# A nanobody against ribonuclease VapC

The target was VapC, a bacterial ribonuclease. The site was a largely hydrophobic surface formed mainly by helices and their adjoining loops.

Target sequence: MIVLDTNVISEIFRPAPEPRVVDWLASLTGDVAITSVTLAELLAGVRRLADGRRRDELNTRIDAALEPYRGGRAVLPFDDLAADRYADVLVSRENAGVPISTGVAQIAAICLSLGATCATRNVKDFVHTGVDLVDPWKINE

Starting nanobody, 115 residues: QLQLVESGGGLVQAGGSMRLSCAASRNIAGFSMGWHRQAPGKQRELVAKIILGLEIYADSVKGRFTISRDNTKNTVYLQMNSLKVEDTAVYYCAALVMGESQEYWGQGTQVTVSS

Structure prediction before any mutation:
């Protein structure tokens, strides 16, 4: 299972997404998901845009893309199994002296609870979490 | 649990058009749907895919082929225009339920492009 974090799925919804990211997404043969944390960040980002055609078009694209997957296994919750991993992540980062944001820790915890790989551009945000990572911008490097 | 049946293949002259259909045995909302092809002696390759509402095309077919879906008919289409001899292959419909590891494949339909 591959979990797309916010920066990866936001790239997919740009008018001209990075070709390397699009090619990587096309190459996936396993299951793909996002977290409820990423969904919340994505929706909040759209709702912060100024009223107008850009906001309306983006909102429509995101709703159309995600609506079939809501309430299924493609939008992963922060559940009680993730809560166990979240505690481990917080303590590990505290012990390493490297603070972690709540959202990153929750995404990491969800991924750990499911043995999922996290796709992200911000690999540094996930250090010392134990999450397997892939950077779609750097697959061939 | 999910059955996919391709149709619409056959013989067509280079420069021609053809439309493939993939009928699903149940509702395909929530599936990532795609078309792959396998030419004789070659590995199966992605042709087109819809994932998270994004339409993705192989470079070799971009601008010539269009993937679409009609969830009310549980059907995925591949419109193929400006066909070339190198487009000759068996075309397979594929489906993946996001959040599950099970992939579903049709039996394939032959497309032959003659010069």
């Amino acid at each position: 299972m591959i979990v797309l974090d916010t920066n990866v799925i936001s790239e997919i919804f740009r008018p001209a997404p990075e070709p390397r990211v699009v090619d990587w997404l096309a190459s996936l043969t396993g299951d793909v998901a996002i977290t409820s944390v990423t969904l919340a960040e994505l929706l909040a980002g759209v709702r912060r845009l100024a009223d107008g055609r850009r906001r309306d078009e983006l909102n429509t694209r995101i709703d159309a893309a995600l609506e079939p997957y809501r309430g299924g296994r493609a939008v992963l919750p922060f559940d009680d199994l993730a809560a166990d991993r979240y505690a481990d992540v917080l303590v590990s980062r505290e012990n390493a002296g490297v603070p972690i944001s709540t959202g990153v820790a929750q995404i990491a915890a969800i991924c750990l609870s499911l043995g999922a790989t996290c796709a992200t551009r911000n690999v540094k945000d996930f250090v010392h979490t134990g999450v397997d990572l892939v950077d779609p911008w750097k697959i061939n490097e | 649990q999910l059955q996919l049946v391709e149709s619409g293949g056959g013989l067509v002259q280079a420069g021609g058009s053809m439309r493939l259909s993939c009928a699903a045995s149940r509702n395909i909302a929530g599936f990532s749907m795609g078309w792959h092809r396998q030419a004789p002696g070659k590995q199966r390759e992605l042709v087109a895919k819809i994932i998270l509402g994004l339409e993705i095309y192989a470079d070799s077919v971009k601008g010539r082929f269009t993937i679409s879906r009609d969830n009310t008919k549980n059907t995925v289409y591949l419109q193929m225009n400006s066909l070339k001899v190198e487009d000759t292959a068996v075309y397979y419909c594929a489906a993946l339920v996001m959040g599950e590891s099970q992939e579903y494949w049709g039996q394939g339909t032959q497309v032959t492009v003659s010069s």

All structures and binding effects described here were predicted by computation, and none was measured. Numbering runs sequentially along each chain, with no antibody scheme, and residues belong to the binder unless marked as the target's.

At the start, CDR2 supplied a hydrophobic cluster: I51 lay against target L25 and V32, L52 against target Y69, L54 against target I12, and I56 against target V22, L25 and A26. CDR1 and CDR3 added backbone hydrogen bonds. Each variant was built on, and compared with, the best design so far, called the working design.

## CDR3 and its neighboring loops

The first variant was L52D+S101N. L52 had rested on target Y69, while S101 in CDR3 had only grazed target D31. The sequence containing both mutations was predicted to bind more loosely, and no reliable pose emerged. Placing a charged aspartate against a hydrophobic surface may have been costly, although the two effects could not be separated.

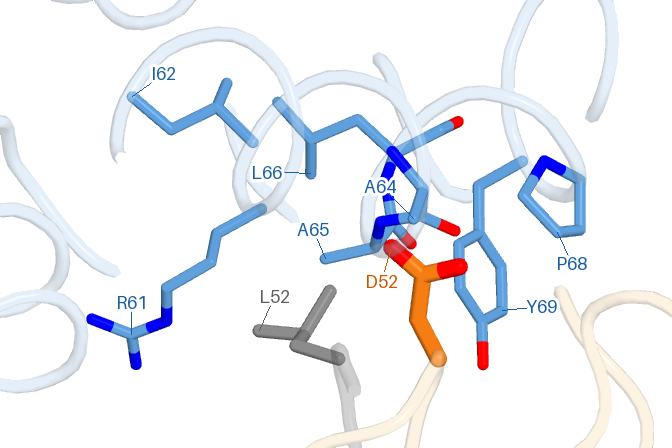
L52D overlaid on the earlier pose, with the old side chain gray, the new one orange and target residues, including A65 and Y69, blue. Throughout, dashed lines are the polar contacts of just the one model drawn; the text follows the consensus of the predictions, so the two can differ.

S101W replaced the same serine beside target D31 with a bulky aromatic residue. The computed verdict was reduced binding. The complex could not be modelled with confidence, so crowding at the edge of the site remained only a guess.

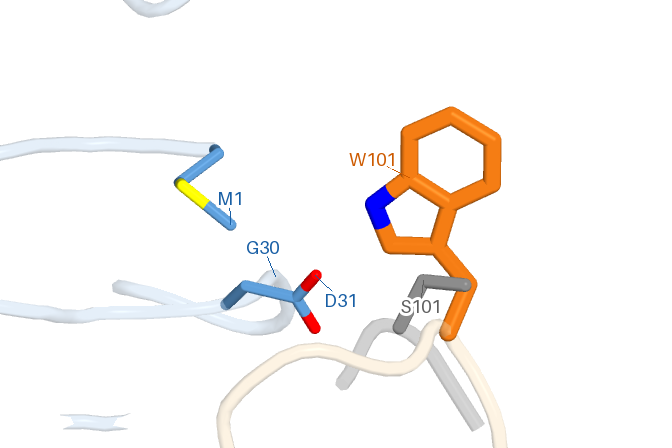
S101W near target M1, G30 and D31.

I28V+E100S changed a CDR1 residue with no stable target contact and a CDR3 glutamate that brushed target D31 and R73. Incorporating the pair was predicted to leave affinity about the same. V28 still made no lasting contact, and S100 formed a backbone hydrogen bond to target D31. Neither original side chain seemed essential here, and the starting sequence remained the working design.

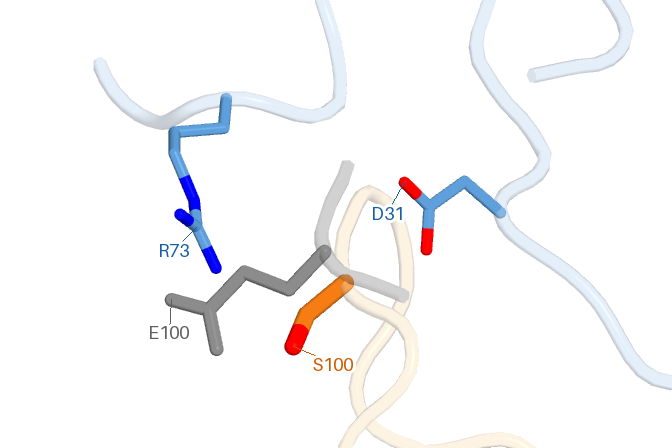
E100S beside target D31 and R73.

G99R altered a CDR3 glycine whose backbone hydrogen-bonded to target R73 and to the backbone of target V32. The sequence containing it was expected to bind more loosely, and its placement on the target was uncertain. Glycine permits close approach and unusual backbone angles, either of which arginine might have prevented.

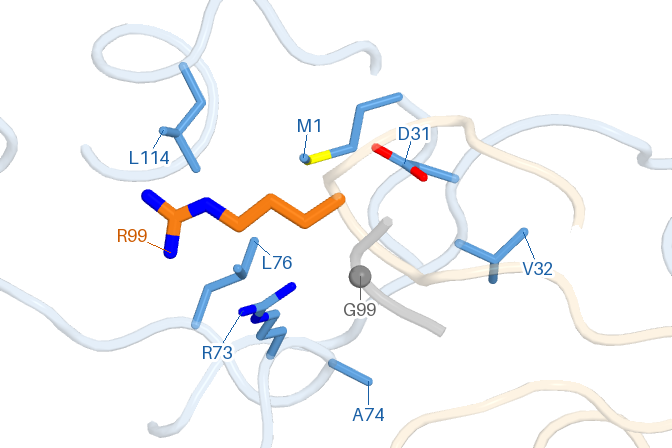
G99R among target D31, V32, R73 and A74.

I28V+M98V paired the earlier mutation at noncontacting I28 with one at M98 in CDR3, which had lain against target V32, Y69 and A74. The predicted verdict was improved binding, and this became the working design. V98 retained target V32 and A74, while V28 stayed out of contact. L54 gained target V22, and K49 lost its hydrogen bond to the backbone of target L28. A compact valine may have let the loop settle better, but M98V was never tested alone.

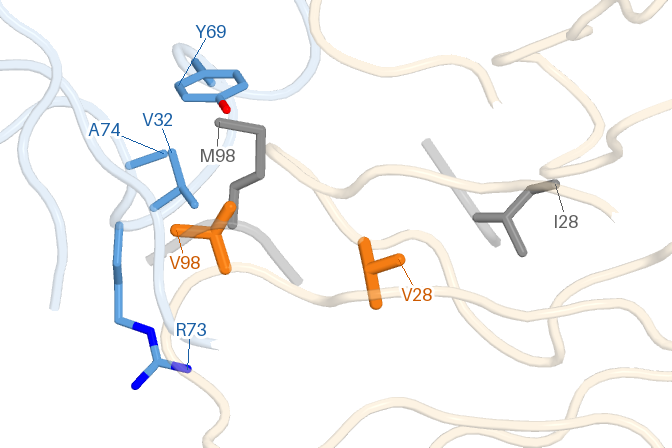
M98V and I28V, shown with target V32, Y69, R73 and A74.

## CDR1 and the hydrophobic center

G30S+Q102R changed a CDR1 glycine that shared a backbone hydrogen bond with target P68, and a CDR3 glutamine without a steady partner. Incorporating them was predicted to boost affinity greatly, and both were carried forward. Yet S30 only skimmed target P68, and R102 target T29. K49 gained packing on target A26 and L54 on target P17, while V98 lost target A74 and E100 lost a backbone hydrogen bond to target D31. These scattered changes suggested that the nanobody had reseated, since the new side chains' own contacts explained little.

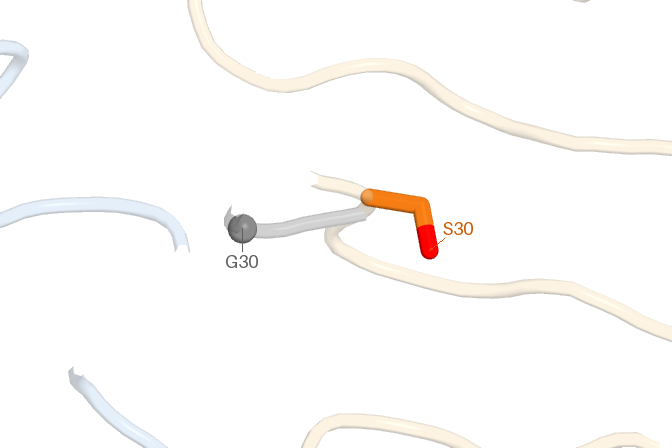
G30S, with the earlier binder superimposed on the new pose and no target residue near enough to draw.

G53V+V97L enlarged one residue in CDR2 and one in CDR3, neither in consistent contact with the target. The resulting sequence was modelled as binding more loosely. V53 reached target F13, A64 and A65, whereas L97 found no partner. Strain in either loop could have outweighed the added packing, a reminder that extra contacts need not make a better design.

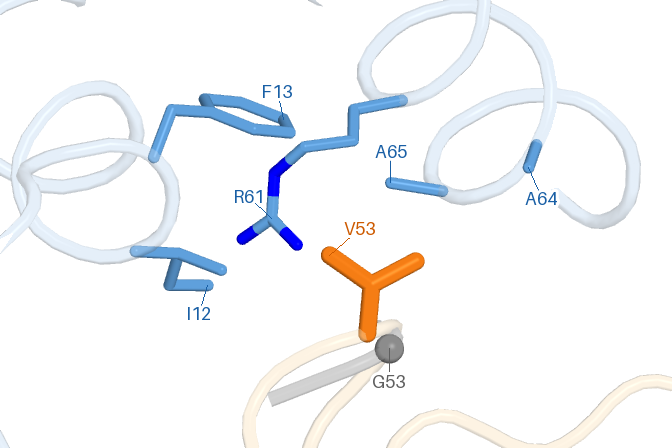
G53V with target F13, A64 and A65.

F31L removed a CDR1 aromatic ring that by now sat against target L28 and V32. The computed verdict was sharply reduced binding. L31 touched target V32 and Y69, with a backbone hydrogen bond to the latter, and V98 regained target A74. However, packing was lost between K49 and target A26, L54 and target P17, and L96 and target L28. The broad ring probably supported the seating of the other loops.

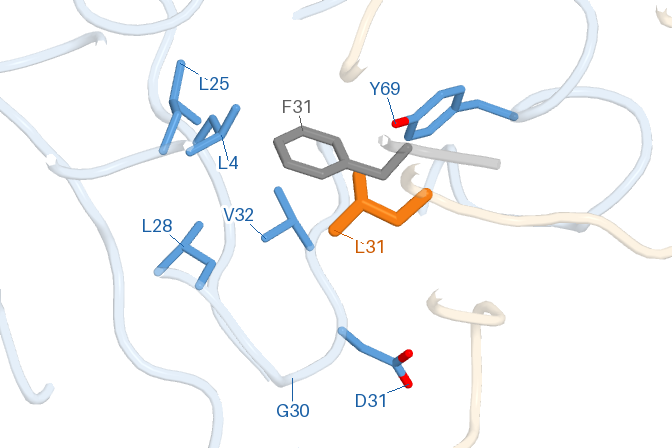
F31L amid target L4, L28, V32 and Y69.

V97L+V98L lengthened adjacent CDR3 valines. V97 had no regular partner, and V98 now leaned on target P68 and Y69. Incorporating both was expected to reduce affinity substantially. L97 remained unengaged, while L98 met target V32, Y69 and A74. F31 also gained target L4, and E103 made a backbone hydrogen bond with target T29. Leucine had recovered the original methionine's partners, suggesting that a longer side chain favored a poorer arrangement, though V97L may have contributed.

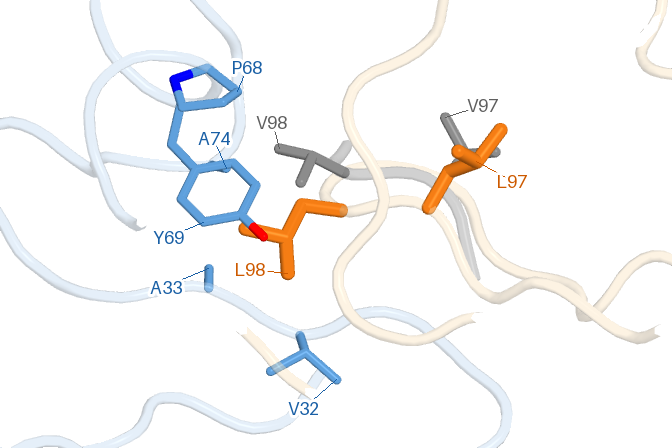
V98L and V97L, shown with target V32, P68, Y69 and A74.

F31R+E103S replaced the ring lying on target L28 and V32, along with a CDR3 glutamate that lightly touched target L28 and T29. The sequence containing them was predicted to bind far more loosely and gave no trustworthy pose. Burying arginine's charge among hydrophobic residues was a plausible cause, but E103S could also have mattered.

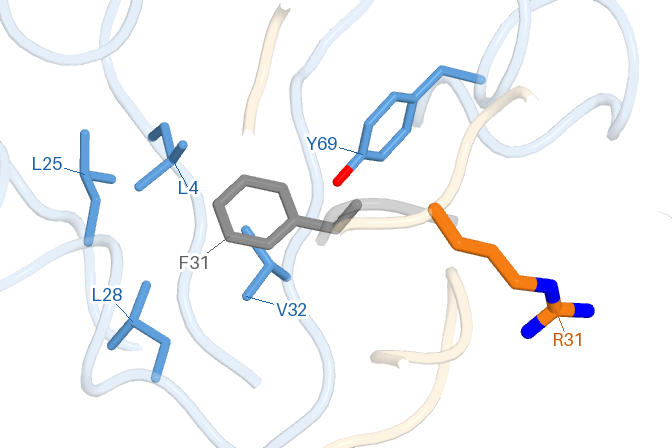
F31R overlaid on the earlier pose, near target L4, L28 and V32.

## CDR2 and the rim of the site

S30M put a long, nonpolar side chain where serine had grazed target P68. The modelled verdict was greatly reduced binding. M30 had no stable contact, and L96 lost its packing on target L28. Of glycine, serine and methionine, serine appeared in the most favored design, perhaps because a small polar residue suited the shape of CDR1.

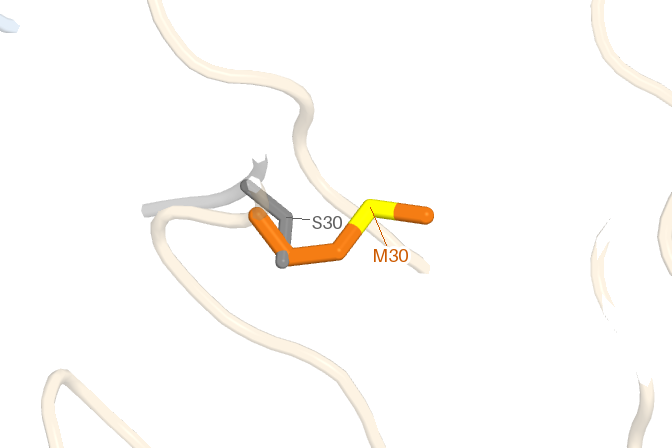
S30M, with no target residue within drawing distance.

K49S+L54F changed two CDR2 residues. K49 had lain against target A26 and hydrogen-bonded to its backbone, while L54 had touched target I12, P17 and V22. Incorporating the pair was predicted to reduce affinity steeply. S49 made no lasting contact, and F54 kept target I12 but exchanged the other partners for target R61. Serine was probably too short and the ring may have fitted poorly, although their shares of the loss were unknown.

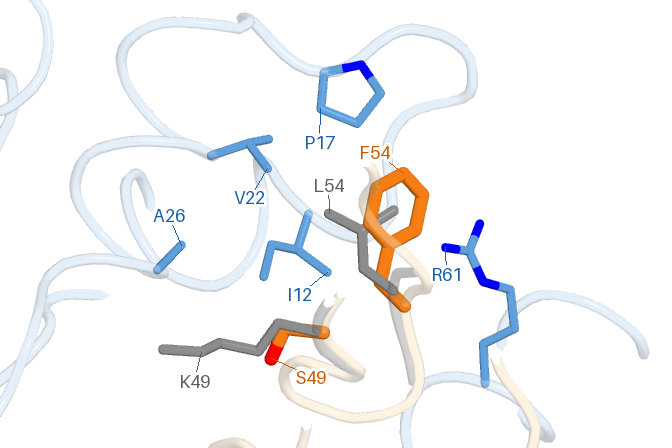
L54F and K49S with target I12, P17, V22, A26 and R61.

E100D shortened a glutamate in marginal contact with target G30 and D31. The sequence containing it was computed to bind more loosely, and D100 had no steady partner. Because serine had been tolerated here in an earlier pair, length alone seemed an unlikely explanation. Holding the negative charge nearer the backbone may have disturbed the loop.

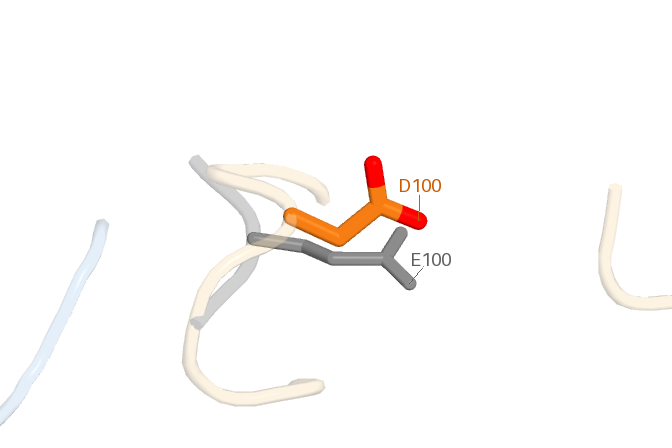
E100D, with no target residue close enough to show.

L52I moved the branch point of a side chain nestled against target I9, I12 and A65. The predicted verdict was much weaker binding. I52 touched target I12, A65 and Y69 but no longer target I9. L54 also lost target I12, while V98 gained target A74. Since the two isomers have similar hydrophobicity, this part of the site appeared to select for shape.

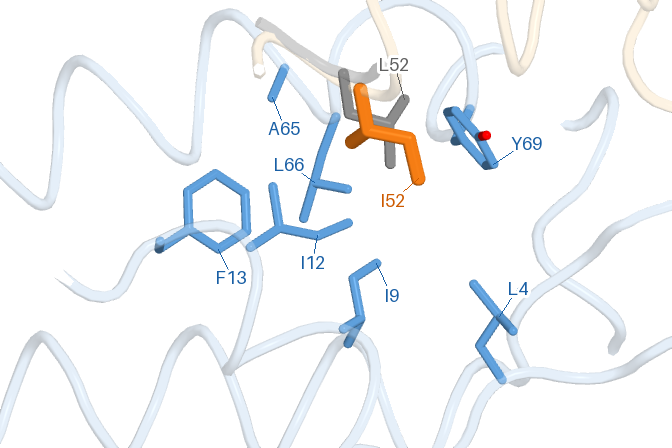
L52I among target I9, I12, A65 and Y69.

## The edges at target P68 and T29

A29L enlarged a CDR1 alanine that rested on target P68. Incorporating it was predicted to boost affinity, and it joined the working design. L29 stayed on target P68, and G99 gained a backbone hydrogen bond to target D31. Leucine probably covered more of the proline's nonpolar ring.

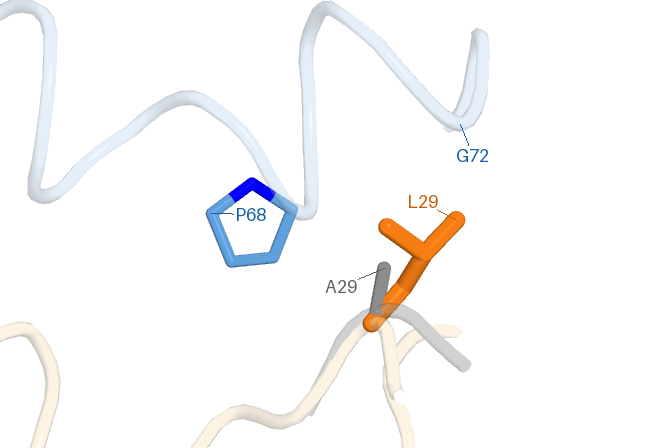
A29L beside target P68 and G72.

L29G then removed the side chain lying on target P68 altogether. The sequence containing glycine was expected to bind far more loosely. G29 hardly reached the proline, L52 lost a contact with target Y69, and the bond from G99 to target D31 disappeared. The order of leucine over alanine over glycine was consistent with a benefit from nonpolar coverage, though glycine's flexibility might also have counted.

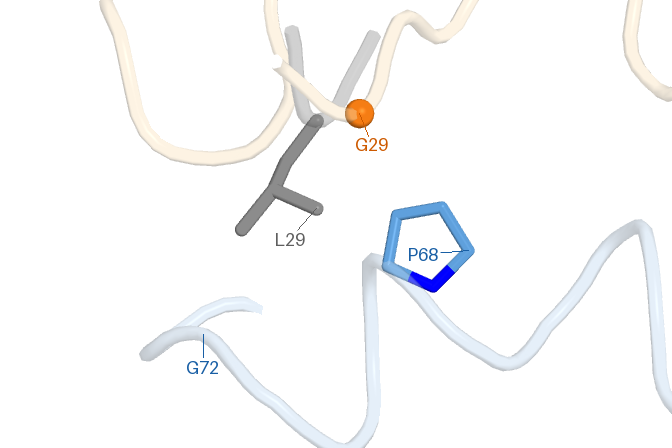
L29G beside target P68 and G72.

E103S, now alone, replaced a glutamate that only brushed target T29. The computed verdict was strongly reduced binding. S103 brushed the same residue, so the contacts did not explain the result. A longer-range charge effect or a role in shaping CDR3 was possible.

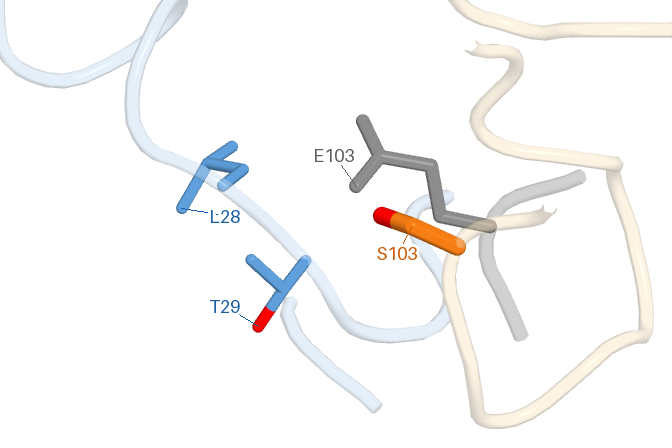
E103S near target L28 and T29.

G53V+V98L combined mutations at G53, which lacked a stable contact, and V98, which sat on target P68 and Y69. Incorporating them was predicted to reduce affinity greatly. V53 met target F13 and A65, and L98 again met target V32, Y69 and A74. Target Y69 gained packing from L29 and a backbone hydrogen bond from S30, but G99 lost its bond to target D31. Each mutation had now appeared in two disfavored pairs, suggesting that added bulk suited these positions poorly, although neither was isolated.

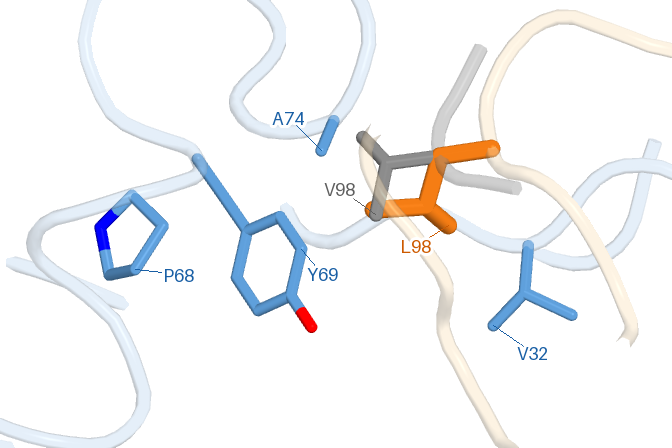
V98L with target V32, P68, Y69 and A74.

## What the target wanted from a binder

The best design carried I28V+A29L+G30S+M98V+Q102R. It was predicted to bind far better than the starting nanobody, and its interface was modelled with confidence.

Final sequence: QLQLVESGGGLVQAGGSMRLSCAASRNVLSFSMGWHRQAPGKQRELVAKIILGLEIYADSVKGRFTISRDNTKNTVYLQMNSLKVEDTAVYYCAALVVGESREYWGQGTQVTVSS

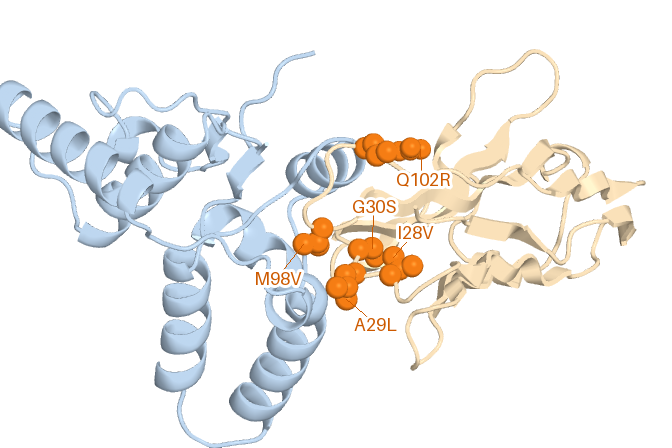
The final complex, with the target pale blue, the binder pale orange and the side chains that differ from the start as orange spheres.

The predictions favored closely fitted hydrophobic side chains. In CDR1, these were a leucine at 29 on target P68 and a phenylalanine at 31 against target L4, L28 and V32. In CDR2, L52 covered target I12, A65 and Y69, and L54 covered target I12, P17 and V22. In CDR3, the favored designs had a compact valine at 98 on target P68 and Y69. I51, I56 and L96 completed the packing but were never varied.

The favored polar contacts were hydrogen bonds from the long K49 side chain to the backbone of target A26, and from the G99 backbone to target D31. The predictions also preferred S30 and R102, introduced together, glutamate over aspartate at 100, and glutamate over serine at 103, although these residues scarcely touched the target.

They disfavored variants that put charge at 31 or 52, added bulk at 53, 99 or 101, lengthened 30 or 98, or stripped the side chain from 29, with several of these lessons resting on paired mutations. Even the conservative F31L and L52I carried large predicted costs, so the modelled site rewarded the shape of a side chain as well as its hydrophobicity.